Mutations in a nanobody designed against a bacterial MIP18 family-like domain-containing protein

Target: MDNYKLNAKEKEVVDILKEIKDPETDMDIVSLGLVYGFTIEGDSIDVWMDFQGNTPQCFFCKTLAWSIIEKISTEVINKLKSKFKSVRVVEATNPKIVYKSST

Starting nanobody, numbered sequentially along the chain: EVQLVESGGGVVQPGGSLRLSCVASRITLSTFIMAWYRQTPGNQRDWLATIDLLGNTKYADSVKGRFTVSRDNAKNTVYLQMNSLRPEDTALYYCRDIPPDYWGQGTLVTVSS

The two are predicted to dock like this:
Amino acid sequence: MDNYKLNAKEKEVVDILKEIKDPETDMDIVSLGLVYGFTIEGDSIDVWMDFQGNTPQCFFCKTLAWSIIEKISTEVINKLKSKFKSVRVVEATNPKIVYKSST
Amino acid sequence: EVQLVESGGGVVQPGGSLRLSCVASRITLSTFIMAWYRQTPGNQRDWLATIDLLGNTKYADSVKGRFTVSRDNAKNTVYLQMNSLRPEDTALYYCRDIPPDYWGQGTLVTVSS
Repeated sequence: MDNYKLNAKEKEVVDILKEIKDPETDMDIVSLGLVYGFTIEGDSIDVWMDFQGNTPQCFFCKTLAWSIIEKISTEVINKLKSKFKSVRVVEATNPKIVYKSST
Repeated sequence: EVQLVESGGGVVQPGGSLRLSCVASRITLSTFIMAWYRQTPGNQRDWLATIDLLGNTKYADSVKGRFTVSRDNAKNTVYLQMNSLRPEDTALYYCRDIPPDYWGQGTLVTVSS
């Protein structure tokens, strides 16, 4: 049953993010449910991550260690900065928490 | 700015079906995990279903096998297909954007016995 569609730009971002693995599980961050969404505005993208594991009805449901958050955030920046002038990695439940920024 | 508008509620007999829609109006291109909740008077909103960026879904035990969530990002719309409806499914149904944690106004479903 096909209950899922993305436009071309959304698919490109999702495919890029799926290249990034959680080092503890060796599973990609989208399939794990760590990526809760993203917002594209012009040449900028915010990637909303559930690193605290406290979103309502979470998919991943675990708080990550700081070293893992740092590694994943760095990979998100590195993978997306070739496509976006500005990349930010933010906490899904509190976008004032910015884990890493490309600028 | 995000606005979430639910629709498709109404009165249905037990055993019947309804399909709810949740349309998101967004100024910027955004893709988020979406969820459905329901609320009866005097109670908190109960989680029913969630759909992620890949189309993976989770369901509350009370609706598993009867309700199906789906999404069409080209239309900024999430659906809740409700089958085999029961009187206890009578409630105000909400969609929720997770994040940025915004709620719609709700659509009323009444299952008359």

All structures and effects on binding described here were computed, and none has been tested by experiment.

1. Relative to the starting design, L29P+L54D made the predicted interaction much weaker. In CDR1, Leu29 had rested against target Lys9 and Ile40, with a backbone hydrogen bond to the latter, while Leu54 in CDR2 had met target Val30 and Ser31. The mutant could not be placed reliably. Proline lacks a backbone NH and aspartate suits a nonpolar neighbor poorly, so either may have been responsible.

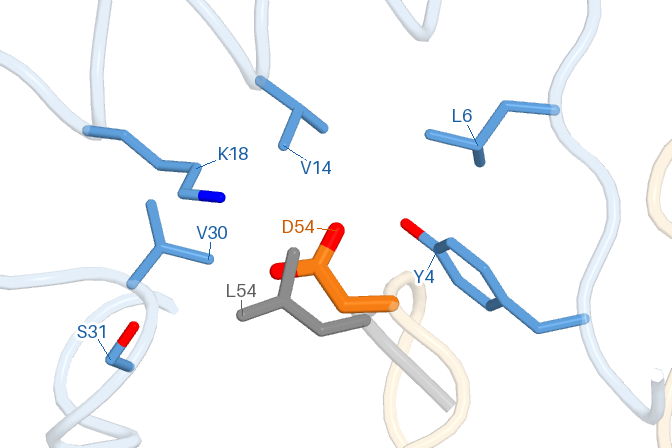
L54D laid onto the earlier pose near target Val30 and Ser31, with the old side chain gray, the new one orange and target residues blue. These views use one predicted model apiece and draw its polar contacts as dashes; some don't hold up in repeat predictions, and the text doesn't count them.

2. T31S+N56R was predicted to strengthen binding and became the working design. In CDR1, Ser31 gave up threonine's hydrogen bond to target Glu10, but kept the backbone pairing with Phe38 and added a bond to that residue's backbone. In CDR2, Asn56 had only grazed target Phe59, whereas the longer Arg56 hydrogen-bonded to the backbone of target Val30 and Ser31, probably at their carbonyl oxygens. Framework Tyr37 also gained a bond to target Gln57. The shares of the two mutations could not be separated.

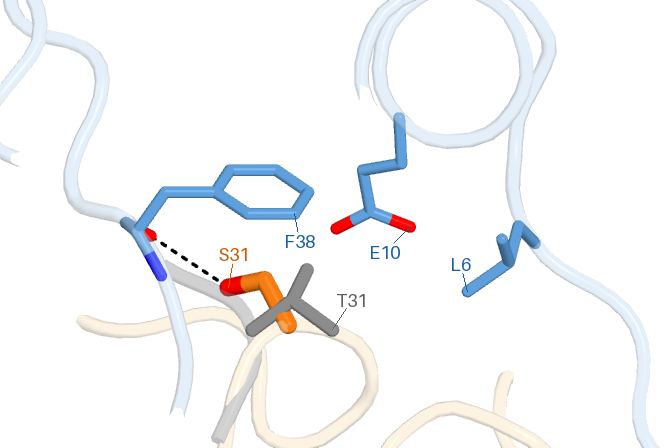
T31S beside target Leu6, Glu10 and Phe38.

3. Upon S31L+R56K, the modeled complex formed less readily. Leu31 reached target Leu6 but lost serine's extra bond to Phe38. Lys56 kept the positive charge without keeping the bonds to target Val30 and Ser31, which suggested that arginine's reach and hydrogen-bond donors mattered more than charge alone.

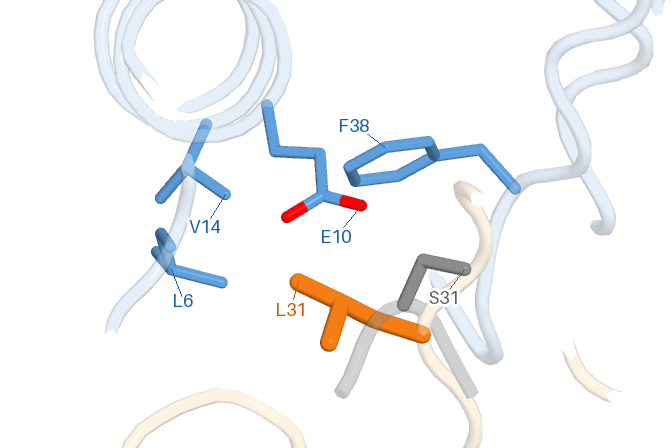
S31L among target Leu6, Glu10, Val14 and Phe38.

4. For predicted binding, S31V+I33P was detrimental. Val31 touched target Leu6 but had no hydroxyl to maintain the extra bond to Phe38. Also in CDR1, Pro33 stayed against target Tyr36 but lost isoleucine's backbone bond to it and the contact with Phe59. Proline probably interrupted the pairing of the loop with this target strand.

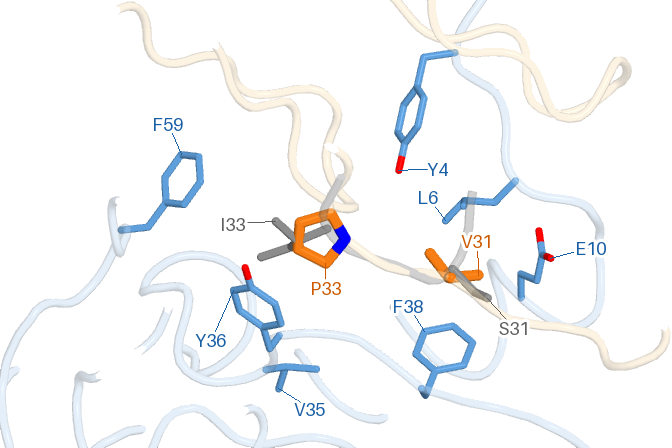
S31V+I33P with target Leu6, Tyr36, Phe38 and Phe59.

5. Under F32Y+P99D, expected affinity fell sharply, and no dependable binding mode emerged. Phe32 in CDR1 had lightly brushed the target strand from Tyr36 to Thr39, and Pro99 in CDR3 had lain against target Tyr36, Trp48 and Ala92. Adding a hydroxyl and a charge beside this largely nonpolar surface may have carried a desolvation cost.

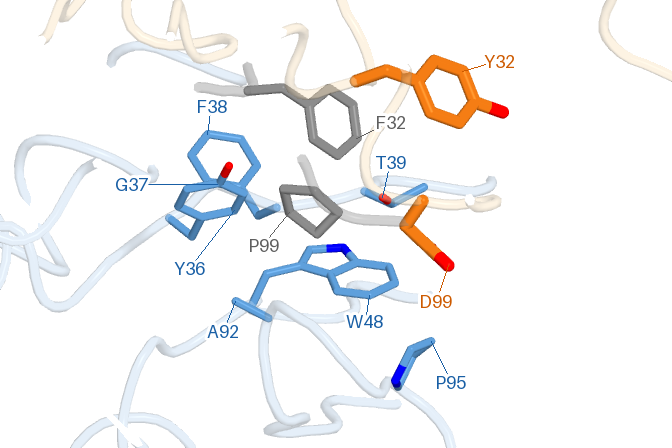
F32Y+P99D near target Tyr36, Phe38, Trp48 and Ala92.

6. Compared with the working design, F32L+L54F made the modeled interaction much weaker, again leaving the nanobody's position uncertain. Phe32 had made only glancing contacts, and Leu54 had leaned on target Val30. Both replacements were hydrophobic, so shape may have been the difficulty, although the contacts could not show at which position.

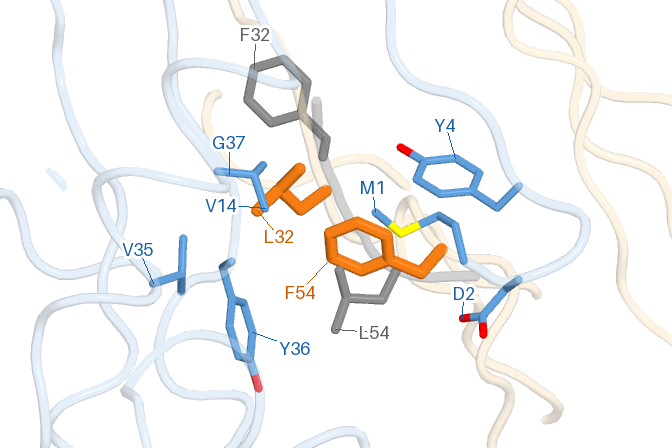
F32L+L54F laid onto the earlier pose near target Tyr4, Val14, Val35 and Tyr36.

7. T28K+K58Y was predicted to weaken binding. In CDR1, Lys28 made closer contact with target Glu10 than threonine had. In CDR2, Tyr58 remained against target Phe59 but lost lysine's hydrogen bond to the Cys58 backbone, and the bond from nanobody Tyr37 to target Gln57 disappeared. These polar losses plausibly outweighed the new contacts.

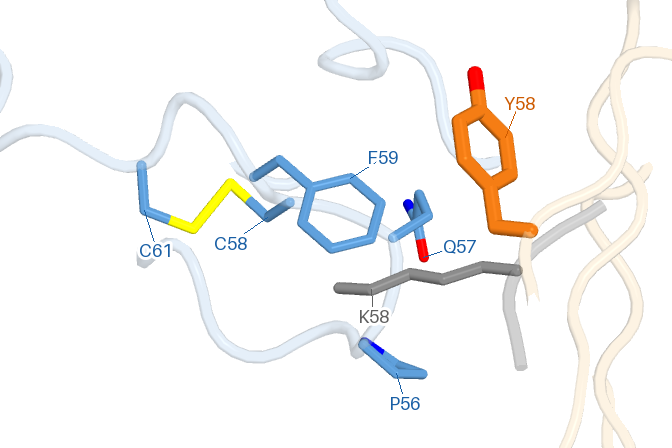
K58Y beside target Gln57, Cys58 and Phe59.

8. With R56S+R96L, the complex was computed to form less readily. Ser56, apparently too short to reach target Val30 and Ser31, made no lasting contact. Leu96 in CDR3 met target Tyr36 and Pro56, where arginine had only skimmed Gln57. However, the nanobody shifted, and its Lys58 lost the bond to target Cys58.

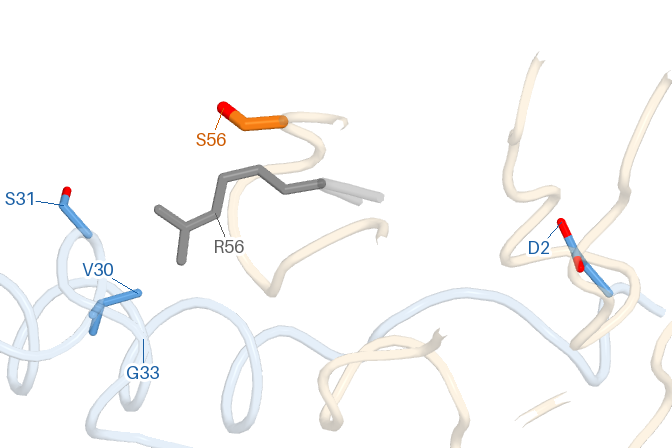
R56S near target Val30, Ser31 and Gly33.

9. D52I+G55D was beneficial for predicted binding and became the working design. Of these CDR2 residues, Asp52 had touched only target Phe59, whereas Ile52 lay against both Tyr36 and Phe59, rings that should suit a hydrocarbon better than a carboxylate. Asp55 made a firmer contact with target Tyr4 than glycine had. Nearby, nanobody Leu53 gained contact with target Val14 and a backbone bond to Tyr36, and Ile33 reached target Trp48. The gain thus seemed to involve a wider resettling of the loops.

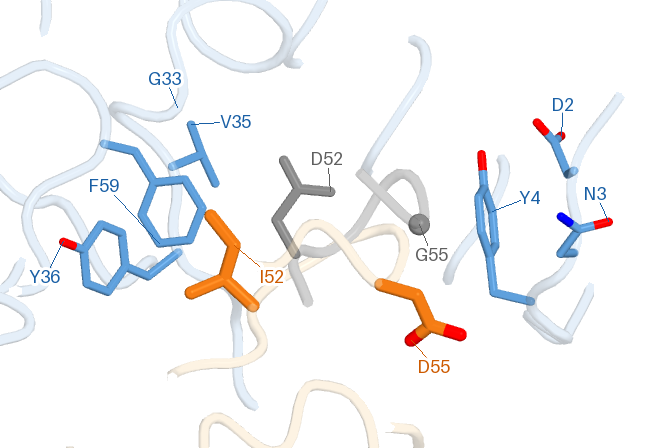
D52I+G55D with target Tyr4, Tyr36 and Phe59.

10. Under T28S+I52D, predicted affinity dropped steeply. Ser28 formed a hydrogen bond to target Glu10, but the restored Asp52 lost Tyr36 and the pose moved. Nanobody Leu53 parted from target Val14 and surrendered its backbone bond to Tyr36, while Ile33 paired with that residue instead. This reversal supported a role for Ile52, although the mutation at 28 prevented a clean test.

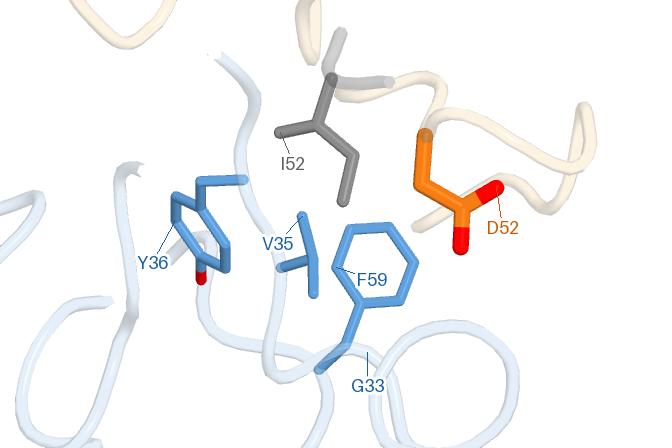
I52D beside target Val35, Tyr36 and Phe59.

11. Relative to the working design, S31V+L53F made the predicted interaction far weaker. Val31 met target Tyr4 and Phe38, where serine had by now made only light contact. Leu53 had nestled against target Val14, Val35 and Phe38. Phe53 spread over more of the surface but lost Phe38 and the backbone bond to Tyr36, perhaps because the ring held the two backbones apart.

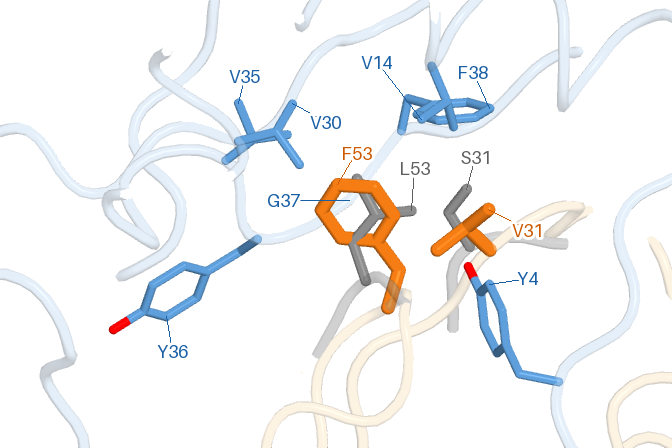
S31V+L53F among target Tyr4, Val14, Val35, Tyr36 and Phe38.

12. R56I+K58R was predicted to reduce binding. Ile56 kept the contact with target Phe59, but its side chain could not hydrogen-bond to Val30 and Ser31. Arg58 retained lysine's bond to the target Cys58 backbone while losing the bond to Pro56 and the contact with Gln57. The two basic residues did not appear interchangeable here either.

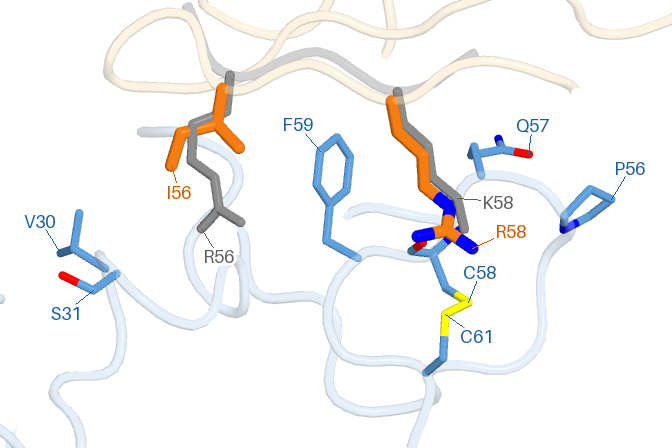
R56I+K58R with target Val30, Ser31, Pro56, Cys58 and Phe59.

13. Upon I52F+L54P, the modeled complex formed far less readily and had no credible arrangement. Ile52 had fitted against target Tyr36 and Phe59, and Leu54 against Tyr4. The larger ring may have crowded the site, or proline may have distorted CDR2.

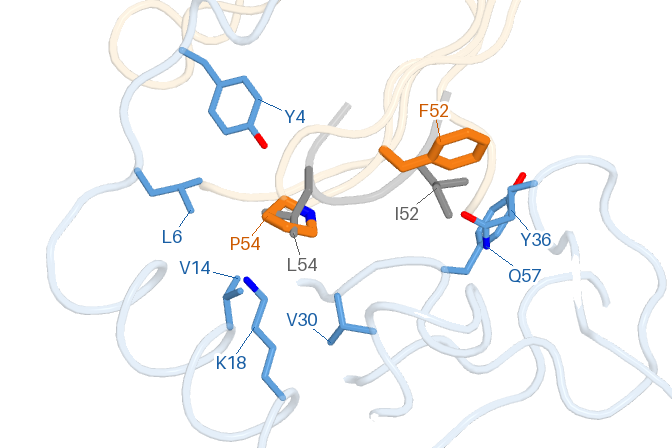
I52F+L54P near target Tyr4, Val30 and Tyr36.

14. As far as predicted binding went, S31A+P99E was detrimental. Ala31 lost serine's light touch on target Gly37 and Phe38, while Glu99, like proline, lay against target Trp48. A charge beside that ring may have been costly, but the contacts changed too little to establish a cause.

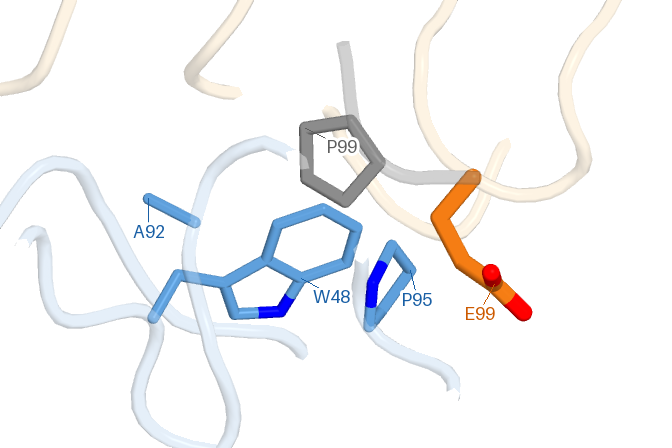
P99E beside target Trp48, Ala92 and Pro95.

15. Under S31D+L54V, computed affinity went down greatly. Asp31 gained a hydrogen bond to target Thr39, and Val54 added Val30 to leucine's contact with target Tyr4, although nanobody Ile33 lost target Trp48. These changes did not explain so large a decline. It did, however, match the other designs that replaced Leu54.

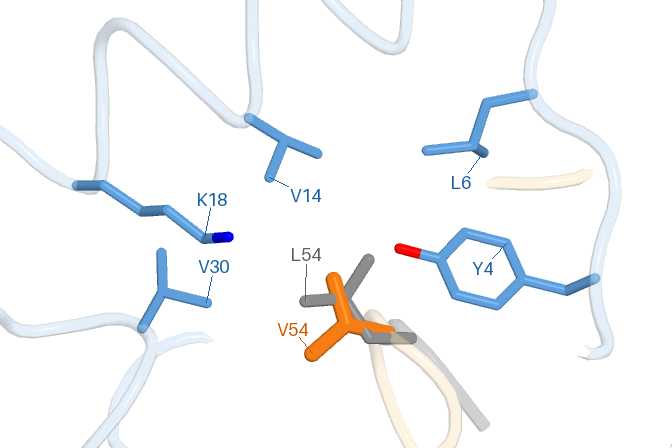
L54V near target Tyr4, Val14 and Val30.

16. Compared with the working design, D55G+P99M made the modeled interaction weaker. Gly55 scarcely reached target Tyr4, and nanobody Leu54 lost that contact too. Met99 stayed against target Trp48. Since this uncharged replacement also appeared in a poorer design, proline's rigidity may have mattered, though the loss of Asp55 could equally have been responsible.

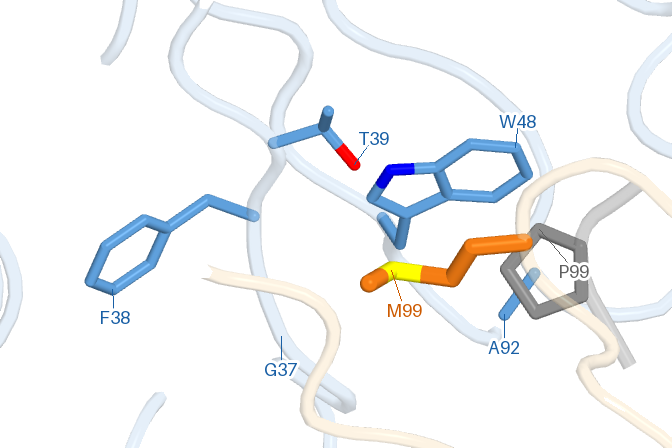
P99M near target Phe38, Trp48 and Ala92.

17. M34R+I98E was predicted to strengthen binding and became the working design. Neither methionine nor arginine at CDR1 position 34 made a persistent target contact, and Glu98 in CDR3 lost isoleucine's faint touch on target Ala92. Nanobody Leu29 gained contacts with target Thr39 and Glu41. Any benefit was presumably indirect, as the mutated residues' own contacts did not account for it.

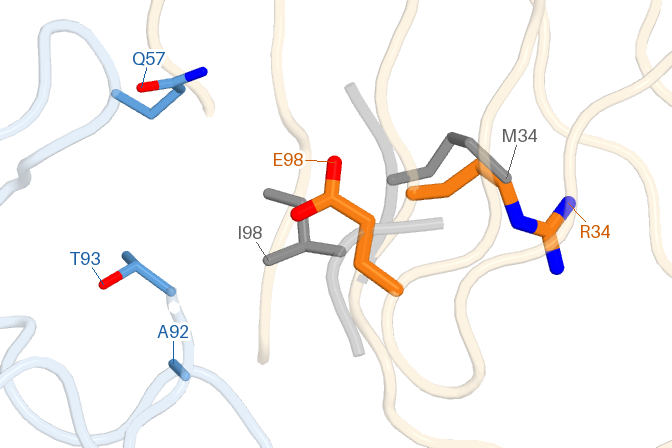
M34R+I98E near target Gln57, Ala92 and Thr93.

The best design overall was this last one, which carried T31S+M34R+D52I+G55D+N56R+I98E. It had a confidently modeled interface and was predicted to bind far better than the starting nanobody.

Final nanobody: EVQLVESGGGVVQPGGSLRLSCVASRITLSSFIRAWYRQTPGNQRDWLATIILLDRTKYADSVKGRFTVSRDNAKNTVYLQMNSLRPEDTALYYCRDEPPDYWGQGTLVTVSS

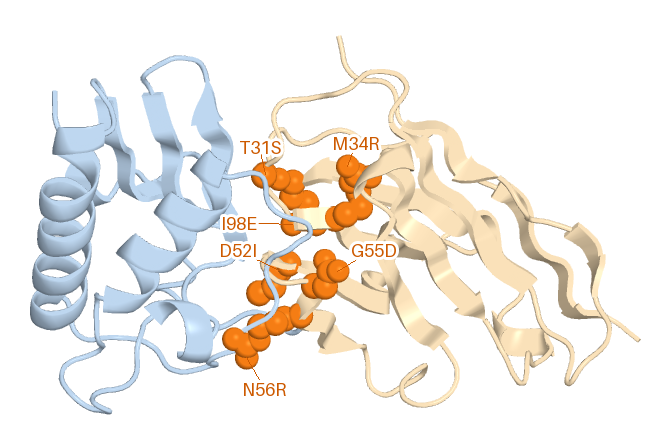
The final complex, with the target pale blue, the nanobody pale orange and side chains that differ from the start as orange spheres.

The predictions favored a binder that paired with the target strand from Tyr36 to Thr39 through the backbone of nanobody Ser30, Ser31 and Leu53, and surrounded that pairing with well-fitted nonpolar side chains. Leu29 lay against target Thr39 and Glu41, Phe32 against Leu6 and Phe38, and Ile33 against Tyr36 and Trp48. Ile52 covered target Tyr36 and Phe59, Leu53 met Val14 and Phe38, and Pro99 met Trp48 and Pro95. Among the polar positions, the models preferred a long hydrogen-bond donor, Arg56, for the backbone of target Val30 and Ser31, and Lys58 for that of target Pro56 and Cys58. Framework Tyr37 and Trp47 both engaged target Gln57.

Because mutations always came in pairs, no single preference was proven. With that limit, the predictions favored keeping a small hydroxyl side chain at nanobody position 31 and retaining Phe32, Leu54 and Pro99. They disfavored proline at 29, 33 or 54, aromatic bulk at 52 to 54, a carboxylate at 52, 54 or 99, and even conservative exchanges of Arg56 and Lys58.